# Nanobody design against an Algiphilus DUF2505 domain-containing protein

Target, a DUF2505 domain-containing protein from Algiphilus: MKHSMQSRYPASKAVVLRMFADRAFHERKLTHMGIESFEVLEHSAEDGRFRIKVARDVPVNLPGLKKASGSSRVVHTEDWDLEAGTAAISAEPKGMPLEMWCDARIVDDGDDACVVHYDWEIKASVPVVGRKLEKFVASDMESRAADEVKAGCRFLDDYR

Starting nanobody, numbered sequentially along the chain: QVQLQESGGGLVQAGGSLRLSCAASGTLSNVLFMGWYRQAPGKERELVAGIFSNGITNYADSVKGRFTISRDNAKNTVYLQMNSLKPEDTAVYYCAVIKFGDNDDVELLPYWGQGTQVTVSS

Computed backbone of the complex, before any changes:
Amino acid sequence: MKHSMQSRYPASKAVVLRMFADRAFHERKLTHMGIESFEVLEHSAEDGRFRIKVARDVPVNLPGLKKASGSSRVVHTEDWDLEAGTAAISAEPKGMPLEMWCDARIVDDGDDACVVHYDWEIKASVPVVGRKLEKFVASDMESRAADEVKAGCRFLDDYR
Amino acid sequence: QVQLQESGGGLVQAGGSLRLSCAASGTLSNVLFMGWYRQAPGKERELVAGIFSNGITNYADSVKGRFTISRDNAKNTVYLQMNSLKPEDTAVYYCAVIKFGDNDDVELLPYWGQGTQVTVSS
């Protein structure tokens, strides 16, 4: 299933890319969002590319599993081309029948804002209900998007 | 509507074993996940073990290697084999079915059993 999302930041593409290309930002954002169990598995920044791979325990939003009584280990990878302002992103929720990957790009919206475009692909490996699960995951991602942008904006001024 | 009937709980000494059973009946279309949760006094309900409709299993870290979930599709029954039991495993164990509704809505619906007590003495 394909699912497109957009996140608007109140800073230029250049500012937001500096923030996204900083390992400390990724760690501080997770801590700010209350995700205290995480590990940076891989990190590199060379030749205009930034790559990070983080394993993190996130709350599971299944009905009846409202929060920390069940969490899923998600391996999250971002690989940015900093000159192009584009990325390949993946998320692998461990122990779940899901594969998720994304092409991201940042586009200026005037002098003082930008929009990050996320083109997700979600693949569920369950019979009969795979499409329903993919739609559920897409809806869940939409419901969390504003909180993720707000968390990013918490640190944005450090990169201006 | 889904009805869940649990059995197999009881009192056992540490190091012992129990096997829980949960028979599901009613409208069992669009099942995503069946599993076991537990709730100790003063704690929140937590996932113990579950099985997705494609056979992928999920276990809490505290029970990995000691507990095994399995399913008999012909009987719509899930089992939890609990080995090497510890006093920390003492809780009410709830069977759960998580399914989608039969319409185009993507709402996940949980169904719970009444629970079965497991008590592990030291």
């Amino acid at each position: 299933m394909k699912h497109s999302m957009q996140s608007r930041y109140p800073a230029s593409k250049a500012v937001v890319l500096r923030m996204f290309a900083d390992r400390a930002f990724h760690e501080r954002k997770l801590t700010h969002m209350g995700i205290e169990s995480f590990e940076v598995l891989e990190h590199s920044a060379e030749d205009g590319r930034f790559r990070i791979k983080v394993a993190r325990d996130v709350p599971v939003n299944l009905p009846g599993l409202k929060k920390a009584s069940g969490s899923s280990r998600v391996v999250h990878t971002e690989d940015w081309d900093l000159e192009a302002g584009t990325a390949a992103i993946s998320a692998e929720p461990k122990g779940m029948p899901l594969e998720m990957w994304c092409d991201a790009r940042i586009v200026d919206d005037g002098d003082d804002a930008c929009v990050v475009h996320y083109d997700w692909e979600i693949k569920a490996s369950v019979p009969v209900v795979g499409r329903k699960l993919e739609k559920f995951v897409a809806s869940d991602m939409e419901s969390r998007a504003a909180d993720e942008v707000k968390a990013g904006c918490r640190f944005l001024d450090d990169y201006r | 509507q889904v009805q869940l009937q649990e059995s197999g709980g009881g009192l056992v000494q540490a190091g012992g074993s129990l096997r829980l059973s949960c028979a599901a009946s009613g409208t069992l279309s669009n099942v995503l996940f069946m599993g076991w949760y537990r709730q100790a006094p003063g704690k929140e309900r937590e996932l113990v073990a579950g099985i997705f409709s494609n056979g992928i299993t999920n276990y809490a870290d505290s029970v990995k290697g000691r507990f095994t979930i399995s399913r008999d599709n012909a009987k719509n029954t899930v089992y939890l084999q609990m080995n090497s039991l510890k006093p920390e495993d003492t809780a009410v164990y709830y069977c759960a079915v998580i399914k989608f509704g039969d319409n185009d809505d993507v709402e996940l619906l949980p169904y719970w059993g009444q629970g079965t007590q497991v008590t592990v003495s030291s």

All structures and effects on binding here are computed, so they are plausible estimates rather than measurements.

## CDR2 and the surrounding contacts

N54K/N103E leaves predicted binding about the same. In CDR2, Asn54 hydrogen-bonds to the backbone of target Ser125 and lies against Ser125 and Val126, whereas Lys54 meets target Pro127. In CDR3, Glu103 keeps Asn103's backbone hydrogen bond to target Lys132, an interaction that needs no particular side chain. The starting design remains the parent sequence.

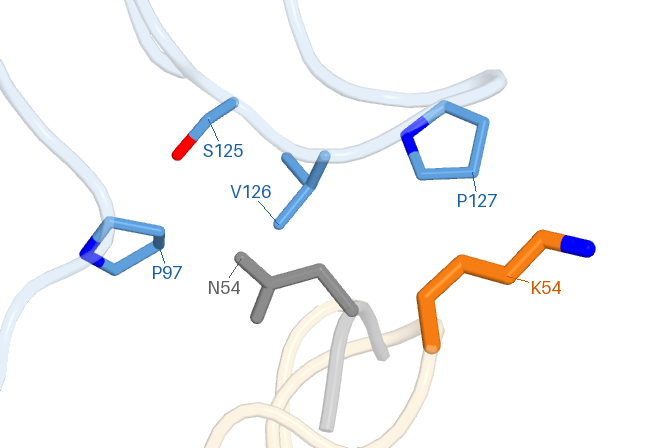
N54K beside target Ser125, Val126 and Pro127, with the old side chain gray, the new one orange and target residues blue. The close-ups each come from a single predicted structure, whose polar contacts are dashed; the text counts only contacts that most of the models share.

N30W/F52Y/S53W is predicted to diminish binding sharply, and the variant cannot be placed reliably on the target. In the parent sequence, Asn30 contacts target Val129, Phe52 covers target Met96 and Pro97, and Ser53 grazes the target's Val126–Val129 loop. Two tryptophans may crowd that loop, though their effect cannot be separated from the tyrosine's.

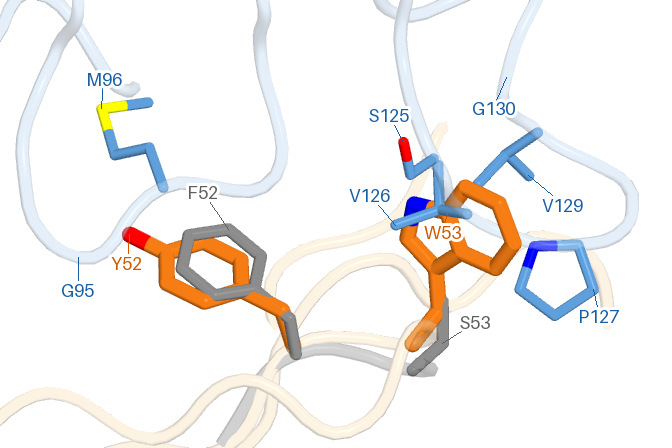
F52Y and S53W, overlaid on the parent's pose, near target Met96, Val126, Pro127 and Val129.

With L32S/F52Y/L108F, predicted binding is also much weaker, and no dependable pose emerges. Leu32 in CDR1 normally rests on target Val126 and Leu133, and Leu108 in CDR3 on target Leu62, Pro63 and Phe136. Serine would cover less hydrophobic surface, and the larger residues at 52 and 108 may fit poorly.

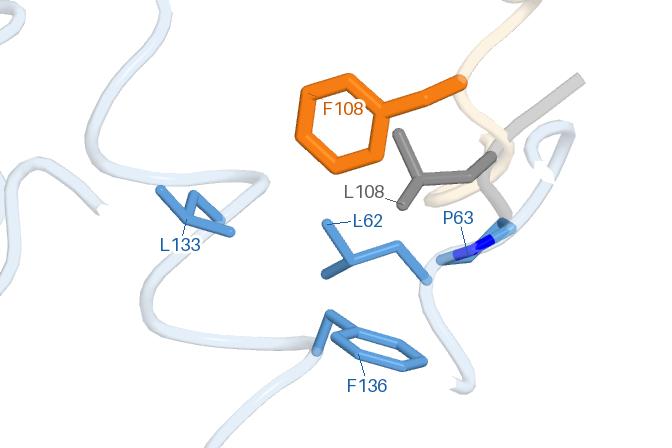
L108F among target Leu62, Pro63, Leu133 and Phe136.

F52L/N54S/P110N makes little difference to predicted binding and is not kept. Leu52 retains target Pro97 but loses Met96, while Ser54 retains target Val126 but loses the Ser125 hydrogen bond. Asn110 gives up proline's contact with target Pro63 and only brushes Asn61. Binder Asn30 gains target Lys132, but the contacts do not really explain why these losses are tolerated.

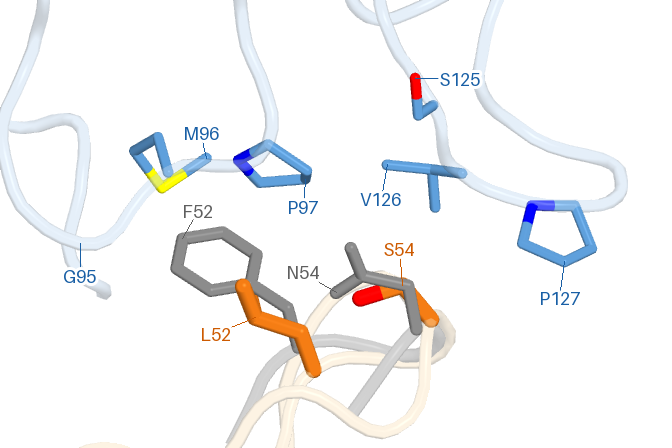
N54S and F52L with target Met96, Pro97, Ser125 and Val126.

Predicted binding falls steeply with L32K/F100L/V106G, leaving the bound arrangement uncertain. The parent's Phe100 lies against target Val129, Lys132, Leu133 and Phe136, and its Val106 against target Lys135 and Phe136. Shrinking both probably uncovers this helical surface, while Lys32 brings a charge to a hydrophobic contact. Any of the three could be responsible.

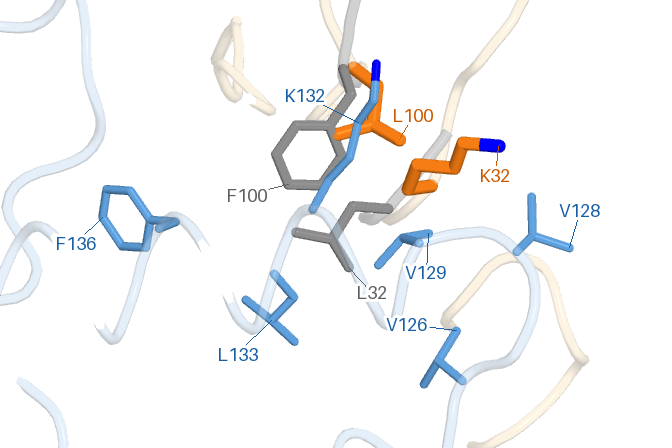
F100L and L32K near target Val126, Val129, Lys132, Leu133 and Phe136.

## The target's Gly95–Pro97 loop

N58L/D104I is predicted to diminish binding. Asn58 in CDR2 hydrogen-bonds to the backbone of target Gly95, which a leucine side chain cannot do, and Leu58 hardly reaches it. Binder residue 104 only skims target Lys132 before and after, so the lost hydrogen bond is the likelier cause.

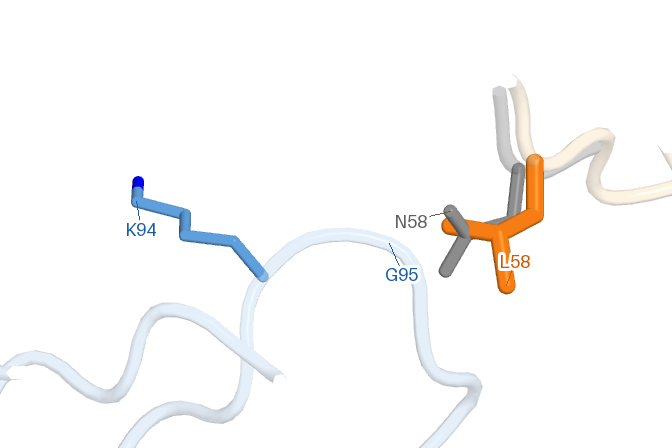
N58L next to target Lys94 and Gly95.

I56M is predicted to boost binding, and this variant becomes the parent sequence. Ile56 in CDR2 touches target Gly95 and Pro97; Met56 keeps both and adds Met96. The longer, unbranched side chain probably follows the loop more closely. The gain comes even though framework Trp112 loses its contact with target Gly64.

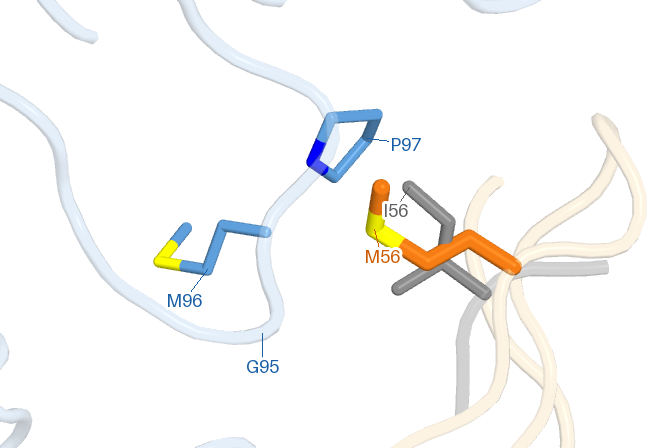
I56M against target Gly95, Met96 and Pro97.

F52W/D102E/P110L gives stronger predicted binding, and all three mutations are carried forward. Trp52 keeps target Met96 and Pro97, reaches Leu62 and Leu65 on a second target loop, and hydrogen-bonds to the Gly95 backbone. An indole suits such a site, offering both a broad ring and a hydrogen-bond donor.

Binder residue 102 has no consistent partner in either form, and Leu110 meets target Pro63 as proline did. In the framework, Glu44 gains a salt bridge to target Lys67, and Leu47 a contact with target Ala68. Trp52 is the most plausible source of the gain, although no variant isolates it.

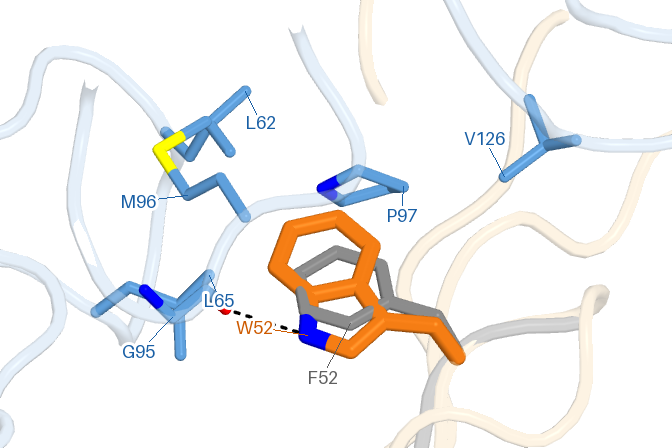
F52W with target Leu62, Leu65, Gly95, Met96 and Pro97.

For L32D/M56V, predicted binding is far weaker, with no trustworthy pose. Aspartate puts a negative charge where Leu32 meets target Val126 and Leu133, and burying it there would probably be costly. Valine may also be too short to reproduce Met56's coverage of the target loop.

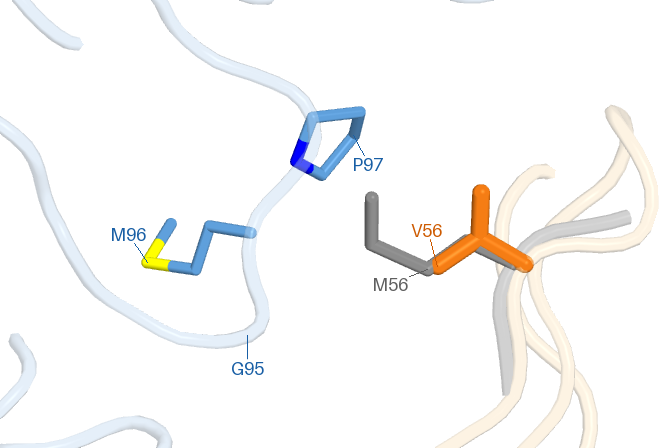
M56V, overlaid on the parent's pose, beside target Gly95, Met96 and Pro97.

## The target's Lys132–Phe136 helix and nearby loops

F33L/N54Q/F100E is predicted to diminish binding greatly, and its placement is unresolved. It alters three contacts: Phe33 with target Leu65, Asn54 with target Ser125 and Val126, and Phe100 with the target helix. Despite the nearby target Lys132, glutamate seems a poor substitute for a ring on mostly nonpolar surface, though the other mutations may contribute.

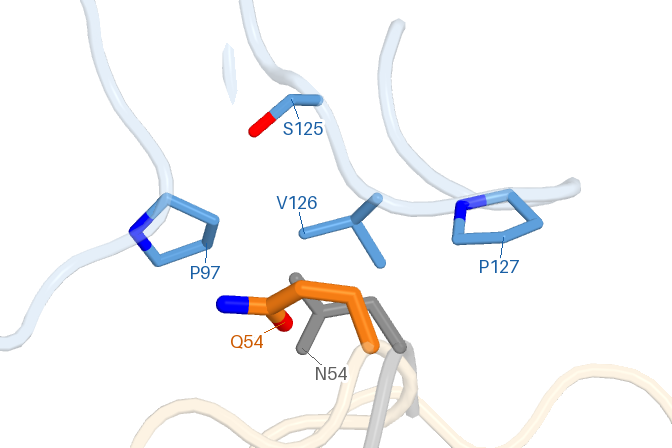
N54Q near target Pro97, Ser125, Val126 and Pro127.

F100Y/D104E/D105F likewise makes predicted binding much weaker and yields no reliable complex. In the parent sequence, Asp104 makes only glancing contact with target Lys132, and Asp105 forms a backbone hydrogen bond to it. The new hydroxyl at 100 or a reshaped CDR3 could each disturb the fit against the helix.

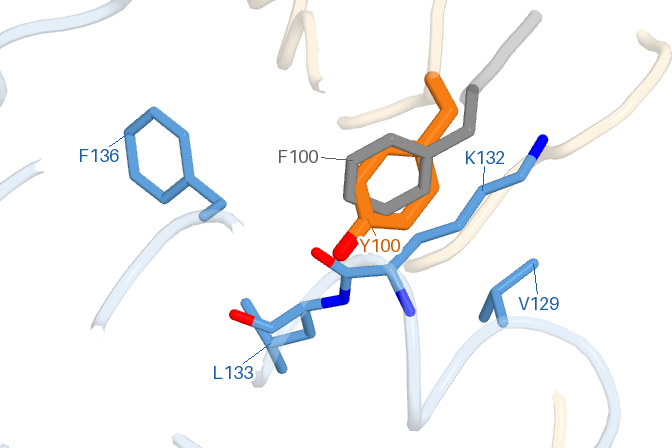
F100Y with target Val129, Lys132, Leu133 and Phe136.

F100Y/V106Y brings another large drop in predicted binding, this time with interpretable contacts. Tyr100 stays against target Val129 and Lys132 and hydrogen-bonds to the backbone of Lys132 and Leu133, but no longer packs against Leu133 or Phe136. Tyr106 also leaves target Phe136 and adds a hydrogen bond to Lys135. The new polar bonds apparently do not compensate for a poorer hydrophobic fit, and the parent sequence stands.

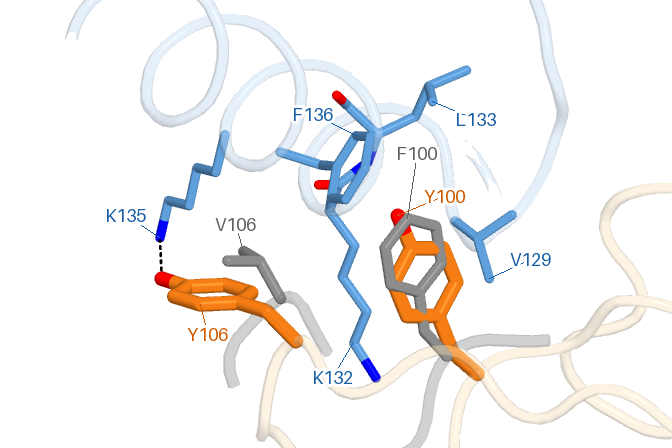
F100Y and V106Y beside target Val129, Lys132, Leu133, Lys135 and Phe136.

Predicted binding is stronger with V106I/L108P, and both mutations join the parent sequence. Pro108 keeps leucine's contacts with target Leu62, Pro63 and Phe136, while Ile106 keeps target Lys135 but loses Lys132 and Phe136. Binder Leu32 gains target Leu62 and Val129, and Phe100 loses target Phe136.

Proline may stiffen CDR3 in a useful shape, but the contacts do not settle the cause. Positions 100 and 106 both release target Phe136 here too, so that loss alone is unlikely to explain the result with two tyrosines.

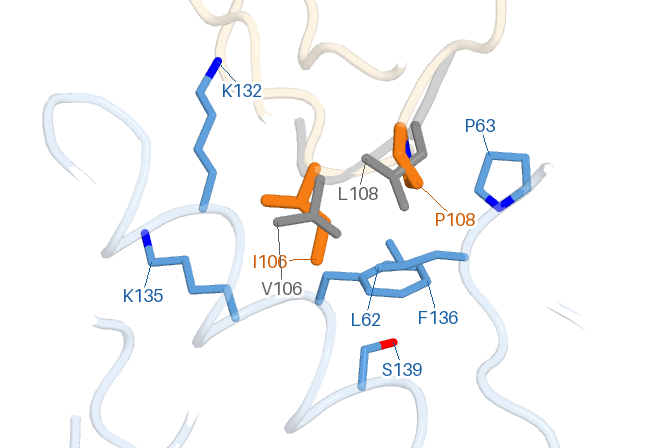
L108P and V106I with target Leu62, Pro63, Lys132, Lys135 and Phe136.

S53I/F100D/N103W is predicted to diminish binding severely, with no convincing pose. Aspartate removes the ring that covers target Val129, Lys132 and Leu133, a plausible cause given the other variants at position 100. Added bulk could also matter, both at 53 beside target Val126 and at 103, whose backbone bonds to target Lys132 in the parent sequence.

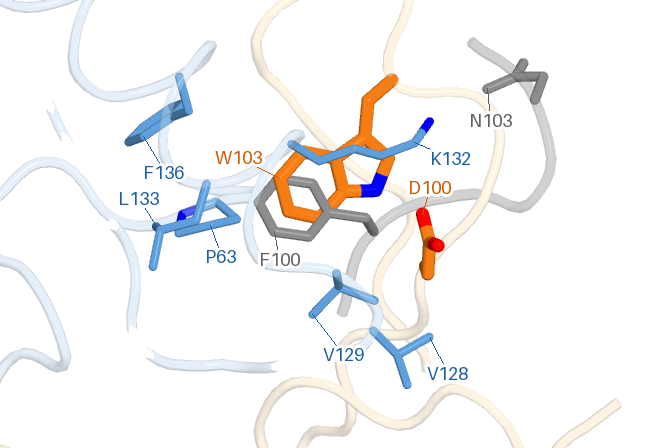
F100D and N103W near target Val129, Lys132, Leu133 and Phe136.

## The target's Leu62–Leu65 loop

I98Y gives weaker predicted binding and is not kept. Ile98 in CDR3 sits against target Leu65, whereas Tyr98 contacts Leu62 and Pro63 instead. Binder Leu32 loses target Leu62, binder Phe33 loses target Leu65, and framework Tyr37 loses its hydrogen bond to the backbone of target Gly64. The larger ring appears to displace this loop from its other partners.

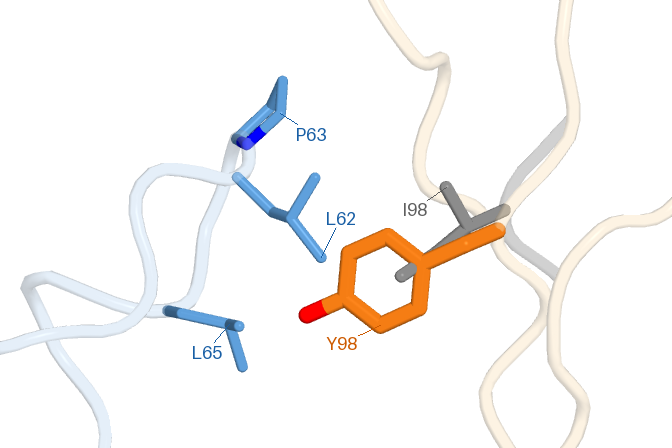
I98Y among target Leu62, Pro63 and Leu65.

## The whole interface

The best design carries F52W/I56M/D102E/V106I/L108P/P110L. Its predicted binding is much stronger than the starting nanobody's, and its interface is modelled with confidence.

Final sequence: QVQLQESGGGLVQAGGSLRLSCAASGTLSNVLFMGWYRQAPGKERELVAGIWSNGMTNYADSVKGRFTISRDNAKNTVYLQMNSLKPEDTAVYYCAVIKFGENDDIEPLLYWGQGTQVTVSS

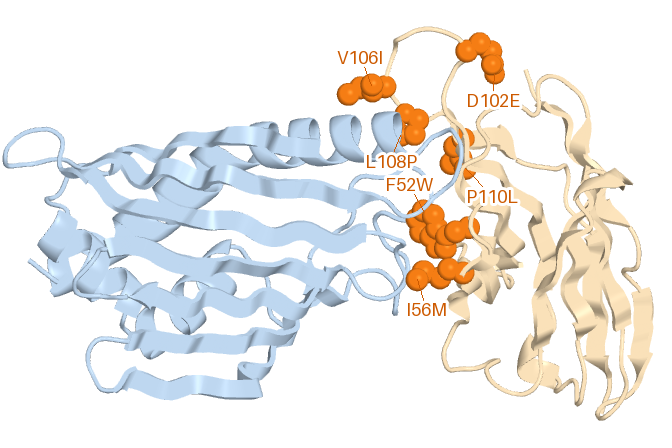
The final complex, with the target pale blue, the binder pale orange and side chains that differ from the start as orange spheres.

The predictions favor a largely hydrophobic binder surface, supported by hydrogen bonds to the backbone of the target's loops. In CDR2, that means a tryptophan at 52 bridging two loops, a flexible methionine at 56, and an asparagine at 58 bonding to target Gly95. Along the target's Leu62–Leu65 loop, they favor isoleucine over tyrosine at binder position 98, with Phe33 and Tyr37 alongside. In CDR3, Ile106 and Pro108 are favored as a pair, while positions 54, 103 and 110 appear to tolerate some change.

Binder Leu32 and Phe100, on the patch around target Val129 and Leu133, look the most important to preserve. Every variant altering either has far weaker predicted binding, although each also carries other mutations. The predictions argue against polar or charged residues at 32, smaller, charged or hydroxyl-bearing residues at 100, and, more tentatively, bulky residues at 53.